Designing an antibody Fv against a DUF4939 domain-containing protein

The binder covers a patch of helices and loops on a DUF4939 domain-containing protein from Cyprinoidei fish. The patch includes an extended stretch near the N-terminus, a central helix with the turn leading into it, and the end of a C-terminal helix.

Target sequence: MARPASFSGEAALCSGFLLQCSLYLEMQPHLFVTDRAKVSFIISLLSGRALQWAEALWTAQSPQIHSLEGFVKHFREVFGQSTTE

Starting design: VH: QVQLVQSGAEVKKPGASVKVSCKASGYTSEYDFFSWVRQAPGQGIEWMGWIFLKGNLINYAQKVQGRVTMTTDRSTSTAYMDLRSLRSDDTAVYYCARDGDDDDSSSSKDYYMAVWGQGTTVTVSS VL: DVVMTQSPLSLPVTLGQPASISCRSSQSLLDSSGNNFLNWFQQRPGQSPRRLIYKASNRASGVPDRFSGSGSGTDFTLKISRVEAEDVGFYYCMQALRVPDTFGGGTKVEIK

Folding the sequences together gives this model.
């Protein structure tokens, strides 16, 4: 499976980006054993403001970077579309 | 639509502090990126940092780190920039800017500094 | 820090004629998806900056089609196909790929 394209903060692309990341991680469970490895992979695909956001979380030692579920939930809150709210 | 309204002009002496406010009206999110920049007279634009409206994440530019504190008040959708130990070379117009479009559905964060405040003139003179 | 260099610093133009402003970055602004993290802003006399172009070549909403951006990597150009009186002011390029966000020194467009 091809490596997902990078994400910079375009809200319309957020759900598709996360789906591609999820599928990539599921296809290679032996490479991504821990949640930290999975979160690190997603961060490696970030650019622009999305990367700056991840850098700020890392510097603050935020608990969201320690679990995949928490990171993805927060990621959607920050970068996802807000049309239902 | 989103508007950013800043506090009024300030005249300060060297060594004092200034706190500039930037109130957002219209659609806002607690995860909006608010940037602060400044423009000295006859000069270009210098970035000072960004803060989430939620207030829990901040990046400061190295040049102003240690003298600036950025805070927010989520209940009023207001961002603040407090600059301490003022020097004459801090004289500038200070702007806030928010990422995203200026309409009610502006959730994309890669539309950098799409909405700007009117600016706040800070004059530091003895 | 990514250094942004604009030229020319001053650009006198005749009404109705084209104008071209160059911006060069010290590092590539291209990400792995092929996006260029280069923005152009206009600042009319006495006003706040206004975004014109994002991601090197996309016009922001409400920006007239006489404005266009081009370039990739480290070299970028803003063009005004036919300058109008309302186009007088300063133009800035900016990158937001890496902290700190950095602006070019500006180009003053004026009618001669």
């Amino acid at each position: 499976m091809a490596r997902p394209a990078s994400f910079s903060g375009e809200a319309a692309l957020c759900s598709g980006f996360l789906l591609q990341c999820s599928l990539y991680l599921e296809m290679q469970p032996h490479l991504f054993v821990t949640d930290r490895a999975k979160v690190s992979f997603i961060i490696s695909l970030l650019s622009g403001r999305a990367l700056q956001w991840a850098e700020a979380l890392w510097t603050a030692q935020s608990p969201q970077i320690h679990s995949l579920e928490g990171f993805v939930k927060h990621f959607r809150e920050v970068f996802g579309q807000s049309t239902t709210e | 639509q989103v508007q950013l309204v800043q506090s009024g002009a300030e005249v300060k002496k060297p060594g004092a502090s200034v706190k500039v406010s930037c109130k957002a009206s219209g659609y806002t999110s607690e995860y909006d990126f608010f940037s602060w920049v400044r423009q000295a007279p006859g000069q270009g634009i210098e970035w000072m940092g960004w803060i989430f409206l939620k207030g829990n994440l901040i990046n400061y530019a190295q040049k102003v780190q240690g003298r600036v504190t950025m805070t927010t008040d989520r209940s009023t959708s207001t961002a603040y920039m407090d600059l301490r130990s003022l020097r004459s070379d801090d004289t500038a117009v200070y702007y806030c800017a928010r990422d995203g479009d200026d309409d009610d559905s502006s959730s994309s964060k890669d539309y950098y500094m799409a909405v700007w405040g009117q600016g706040t003139t800070v004059t530091v003179s003895s | 820090d990514v250094v942004m260099t604009q030229s020319p610093l001053s650009l006198p133009v005749t009404l109705g004629q084209p104008a071209s402003i160059s911006c060069r970055s010290s590092q590539s602004l291209l990400d792995s998806s092929g996006n260029n993290f280069l923005n152009w802003f206009q600042q009319r006399p006495g006003q706040s900056p206004r975004r014109l172009i994002y991601k090197a070549s996309n016009r922001a909403s409400g920006v007239p089609d006489r404005f266009s951006g081009s370039g990739s990597g480290t070299d970028f150009t803003l063009k005004i196909s036919r300058v109008e009186a309302e186009d007088v002011g300063f133009y800035y390029c900016m990158q937001a790929l890496r902290v700190p966000d950095t602006f070019g020194g500006g180009t003053k467009v004026e009618i001669k």

All structures and binding outcomes here come from computation rather than experiment. Each mutant is built on, and compared with, the best design so far, called the template. Binder residues are labeled heavy-chain or light-chain and numbered sequentially along each chain; unlabeled residues belong to the target.

1. The binder bearing heavy-chain L57F is predicted to bind far less well than the template. The leucine, in CDR-H2, rests against Ala56 and the target's own Leu57, whereas phenylalanine meets Trp53 and Ala56. The pose shifts, and heavy-chain Tyr31 loses its packing against Glu77 and Val78. The rigid ring probably needs more room than this helix face allows.

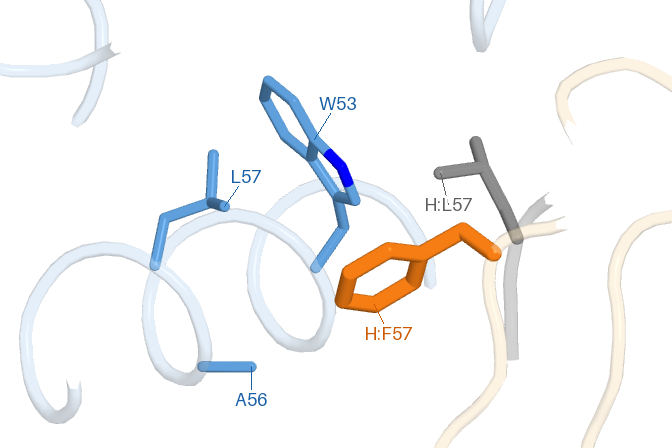
Heavy-chain L57F near Trp53, Ala56 and Leu57, with the old binder laid onto the new pose (old side chain gray, new orange, target blue). Each close-up shows one of several predicted models, with close polar atoms joined by dashes; only those that persist from model to model count as bonds in the text.

2. The light-chain F37H variant looks like a better binder in the model. In CDR-L1, phenylalanine lies against Ser8, Ser47 and Gly48, while histidine only grazes Ser8. Light-chain Asp31 gives up its hydrogen bonds to Ser6 and Ser47, but light-chain Ser32 bonds to the Ser6 backbone and light-chain Leu97 reaches Ser47. A smaller, more polar ring may let its neighbors settle against these serine-rich loops. This mutant becomes the template.

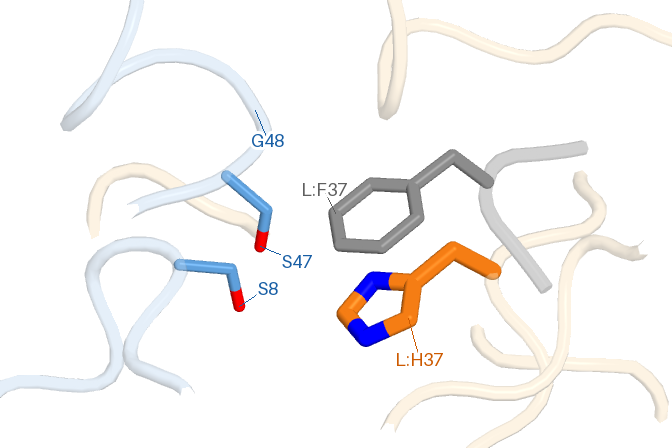
Light-chain F37H beside Ser8, Ser47 and Gly48.

3. Heavy-chain S35R + light-chain L97Y is a large predicted step backward. The CDR-H1 serine hydrogen-bonds to Arg49; arginine bonds to Gln52 instead, and heavy-chain Trp50 loses its bond to that glutamine. The CDR-L3 tyrosine preserves the leucine's contacts with Ser47 and Gly48. A long cation near Arg49 is the likelier cause, though the substitutions are not separated.

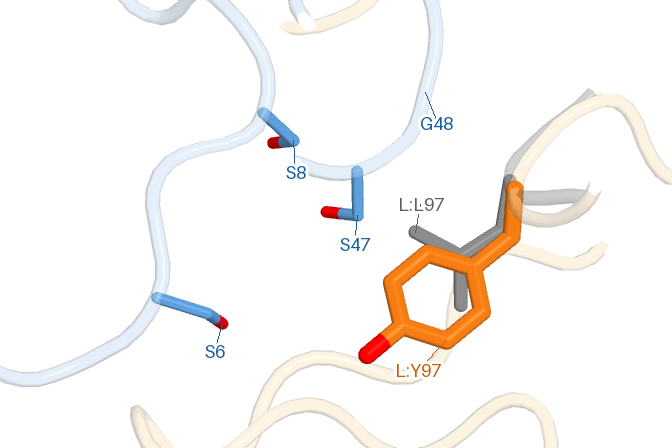
Light-chain L97Y near Ser6, Ser8, Ser47 and Gly48.

4. For heavy-chain K109H + Y111S, the prediction is weaker binding. Histidine retains the lysine's contacts with Gly9 and Phe79 and adds a hydrogen bond to the Val78 backbone. Serine loses the tyrosine's marginal contact with Glu10, and heavy-chain Asp110 no longer bonds to Ser8. Either substitution could unsettle CDR-H3.

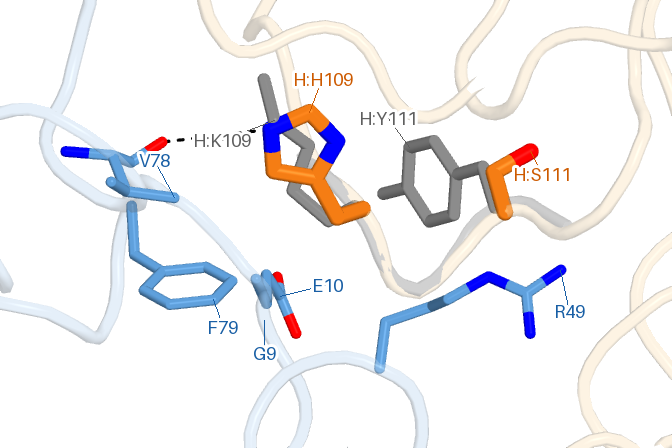
Heavy-chain K109H + Y111S near Gly9, Glu10, Val78 and Phe79.

5. Here heavy-chain Y112F + light-chain V99Q keeps predicted binding steady. Phenylalanine lies against Arg49 as tyrosine does, and glutamine takes over the valine's contact with Gln52. The hydroxyl seems dispensable, as does a lost bond from the light-chain Ala96 backbone to Gln52. The template is unchanged.

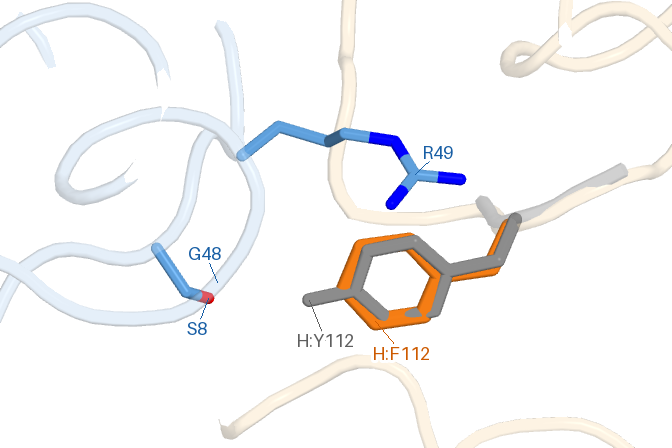
Heavy-chain Y112F near Ser8, Gly48 and Arg49.

6. The binder bearing heavy-chain K109Q + D110E is expected to hold the target much more weakly. Glutamine preserves the contacts with Gly9 and Phe79. Glutamate still bonds to Ser8 but leaves Gly9, while heavy-chain Trp50 parts from Arg49. These modest changes explain little, although removing a positive charge while keeping an acid beside Glu10 may increase repulsion.

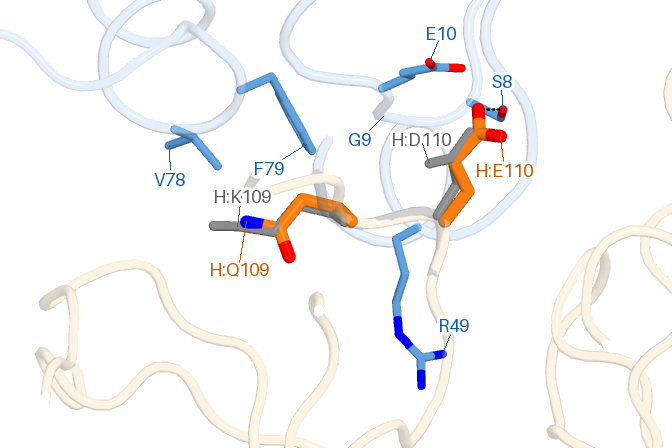
Heavy-chain K109Q + D110E near Ser8, Gly9, Glu10 and Phe79.

7. The heavy-chain S35Y variant looks like a far worse binder by prediction, and the model cannot place it reliably on the target. The serine sits close enough to hydrogen-bond to Arg49. As with arginine in mutant 3, a large side chain probably crowds the space that Arg49 occupies.

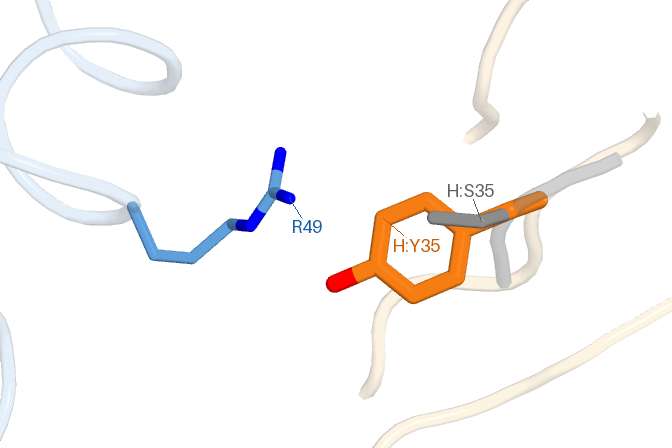
Heavy-chain S35Y beside Arg49.

8. Heavy-chain N59Q + light-chain S33N is a predicted improvement. In CDR-H2, asparagine hardly reaches Gln52 and Glu55; glutamine, one methylene longer, lies against the first and hydrogen-bonds to the second. The new light-chain asparagine keeps the serine's bond to the Ser6 backbone. Light-chain Ser32 also gains contact with Ala5, and light-chain Asp101 bonds to Gln52. Added reach is a plausible explanation, but neither substitution is tested alone. Both enter the template.

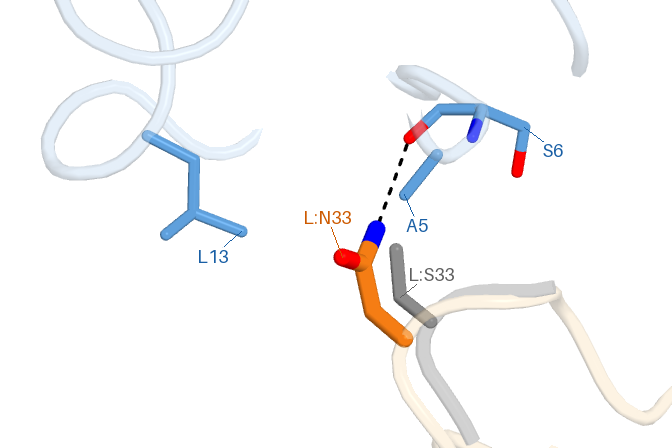
Light-chain S33N near Ala5, Ser6 and Leu13.

9. For heavy-chain Y112K + light-chain D101N, the prediction is much weaker binding, with no dependable pose. In the template, the tyrosine flanks Arg49, while the aspartate forms a salt bridge to it and bonds to Gln52. Adding a cation and removing an anion could each make this pocket less hospitable to arginine.

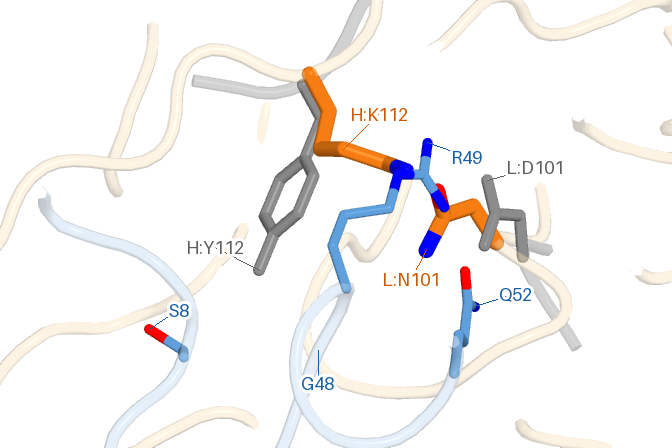
Heavy-chain Y112K + light-chain D101N laid onto the earlier design's pose, near Gly48, Arg49 and Gln52.

10. Here heavy-chain S35G + light-chain N33D sharply lowers predicted binding, and the placement becomes uncertain. Glycine lacks the hydroxyl that bonds to Arg49 and may loosen the local structure. Aspartate, unlike serine or asparagine, has no side-chain donor to offer the Ser6 backbone. Either change could be responsible.

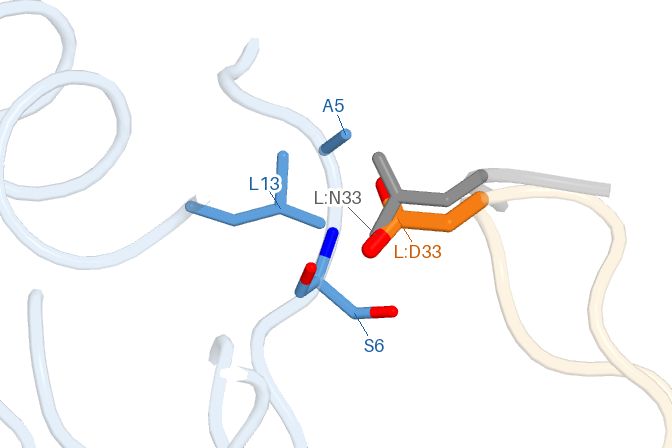
Light-chain N33D laid onto the earlier design's pose, near Ala5, Ser6 and Leu13.

11. The binder bearing heavy-chain D99T is predicted to bind far more poorly, and no convincing complex emerges. This CDR-H3 aspartate lies against Arg49 and forms a salt bridge with it, which neutral threonine cannot do. Because the substitution stands alone, it is the clearest evidence that Arg49 needs an acidic partner here.

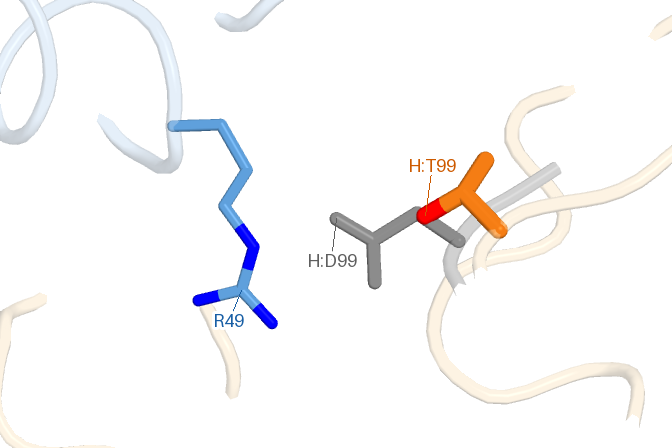
Heavy-chain D99T laid onto the earlier design's pose, beside Arg49.

12. The heavy-chain Y31W variant looks neither better nor worse in the model. Tyrosine hydrogen-bonds to Glu77 and contacts Val78; tryptophan keeps Val78 and trades Glu77 for His74. The broader ring may offset the lost bond. Heavy-chain Ser35 also loses its bond to Arg49, suggesting that its fit matters more than that bond. The template keeps tyrosine.

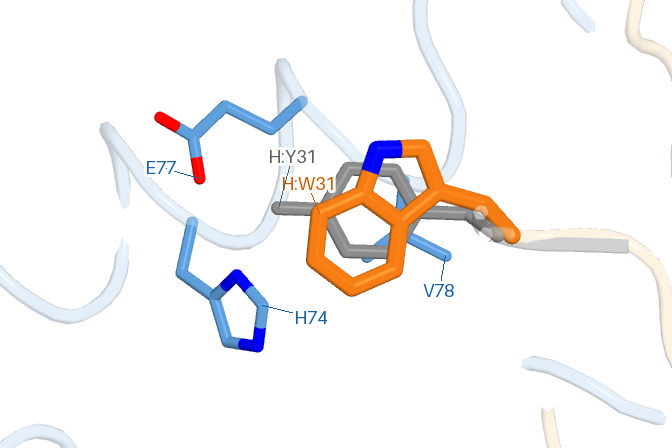
Heavy-chain Y31W near His74, Glu77 and Val78.

13. Heavy-chain I58D + light-chain D101A is a large predicted setback. The isoleucine only brushes Ala56, and its replacement makes no lasting contact. Alanine forfeits both the salt bridge to Arg49 and the bond to Gln52, while heavy-chain Trp50 and Gln59 also lose interactions with Gln52. Together with mutant 9, this implicates the light-chain carboxylate, although neither mutant isolates it.

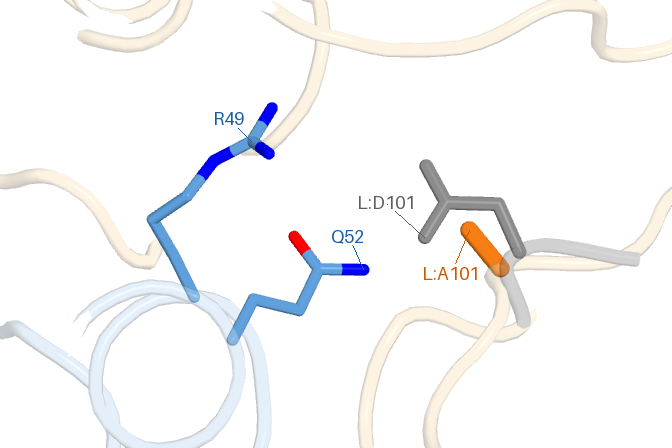
Light-chain D101A beside Arg49 and Gln52.

14. For light-chain D31N, the prediction is far weaker binding. The aspartate merely skims Ser6 and Ser8, whereas asparagine hydrogen-bonds to Ser6. However, light-chain Ser32 leaves Ala5, and light-chain Asn33 loses its bond to the Ser6 backbone. The aspartate may serve mainly to hold CDR-L1 in a shape that positions its neighbors.

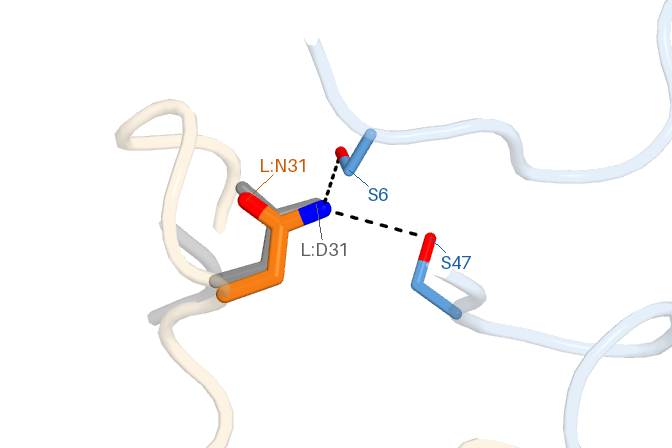
Light-chain D31N near Ser6 and Ser47, with the old binder laid onto the new pose.

15. Here heavy-chain Y31H + light-chain A96E greatly reduces predicted binding. Histidine keeps the tyrosine's packing against Glu77 and Val78 but bonds to the Glu77 backbone. The alanine lies at the fringe of Gly48, Arg49 and Gln52; as glutamate, its backbone bonds to Gln52. Despite new hydrogen bonds elsewhere, light-chain Leu97 loses Ser47 and Gly48, suggesting that CDR-L3 is displaced.

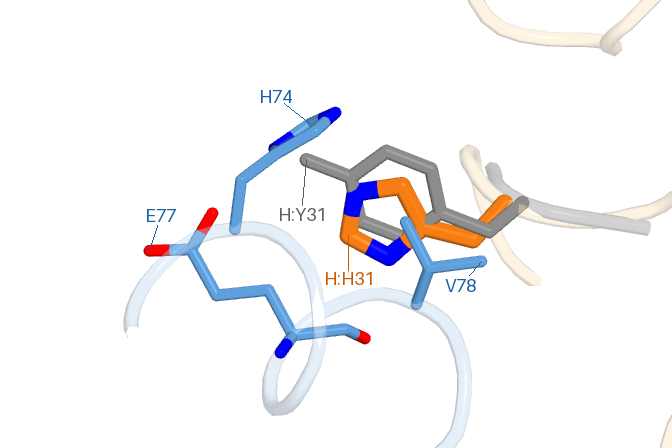
Heavy-chain Y31H near His74, Glu77 and Val78.

16. The binder bearing heavy-chain F33K is expected to bind far less well, and its pose cannot be assigned with confidence. The CDR-H1 phenylalanine contacts Arg49 and Phe79, and its flat ring suits both a guanidinium group and an aromatic neighbor. Lysine removes that surface and probably repels the arginine.

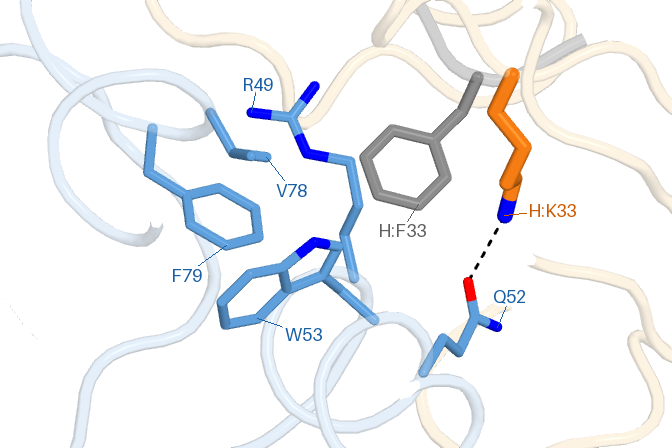
Heavy-chain F33K near Arg49, Trp53 and Phe79.

17. The light-chain L97I variant looks equivalent to the template in predicted binding. Both isomers touch Ser47 and form a main-chain hydrogen bond with Gly48, which need not depend on side-chain branching. The template keeps leucine.

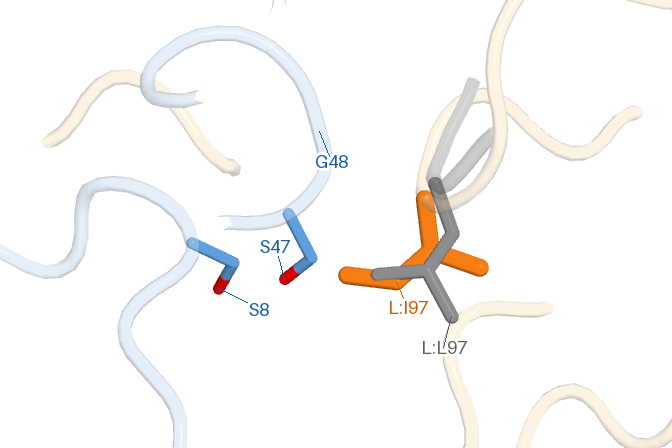
Light-chain L97I near Ser8, Ser47 and Gly48.

18. Heavy-chain D110T + light-chain A96E is a large step backward in the model. Threonine keeps the aspartate's contacts with Ser8, Gly9 and Glu10 and removes the like-charge pairing with Glu10. Glutamate, like alanine, makes only glancing contacts, but light-chain Leu97 again loses Ser47 and Gly48. The recurrence from mutant 15 points toward A96E, without clearing the threonine.

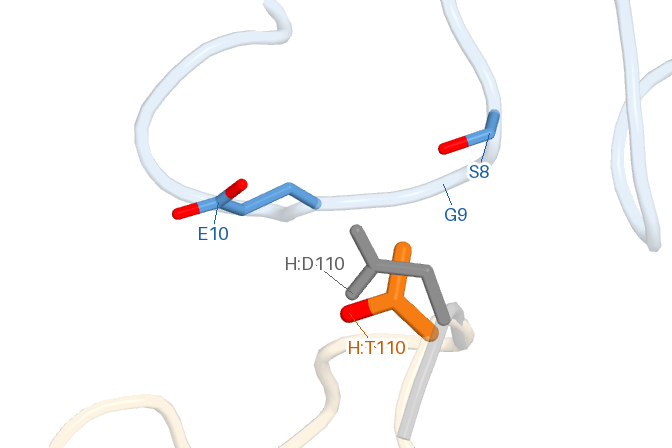
Heavy-chain D110T beside Ser8, Gly9 and Glu10.

The best design overall is mutant 8, carrying heavy-chain N59Q and light-chain S33N + F37H. It is predicted to bind far better than the starting design, with moderate confidence in the modelled interface.

Final design: VH: QVQLVQSGAEVKKPGASVKVSCKASGYTSEYDFFSWVRQAPGQGIEWMGWIFLKGNLIQYAQKVQGRVTMTTDRSTSTAYMDLRSLRSDDTAVYYCARDGDDDDSSSSKDYYMAVWGQGTTVTVSS VL: DVVMTQSPLSLPVTLGQPASISCRSSQSLLDSNGNNHLNWFQQRPGQSPRRLIYKASNRASGVPDRFSGSGSGTDFTLKISRVEAEDVGFYYCMQALRVPDTFGGGTKVEIK

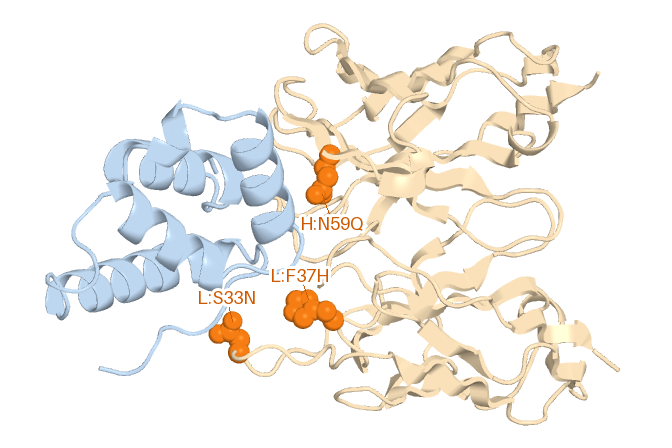
The whole final complex, with the target pale blue, the binder pale orange and side chains that differ from the start as orange spheres.

The predictions favor, above all, an acidic and aromatic pocket for Arg49. Heavy-chain Asp99 and light-chain Asp101 supply the charge, heavy-chain Phe33 and a tyrosine or phenylalanine at heavy-chain 112 supply the rings, and heavy-chain Ser35 leaves room. Added cations, lost carboxylates and added bulk are all disfavored here.

Along the central helix, the favored design sets heavy-chain Trp50 and Phe52 against Trp53, keeps leucine rather than phenylalanine at heavy-chain 57, and reaches Gln52 and Glu55 with glutamine at heavy-chain 59. Near Val78, heavy-chain 31 accepts either tyrosine or tryptophan.

Against the target's loops, the predictions favor histidine over phenylalanine at light-chain 37, aspartate at light-chain 31 and neutral hydrogen-bond donors near Ser6. Leucine or isoleucine serves at light-chain 97, with alanine preferred to glutamate beside it, and heavy-chain Lys109 and Asp110 are best retained along Gly9 and Glu10. A new hydrogen bond is not favored when it costs the neighboring residues their contacts.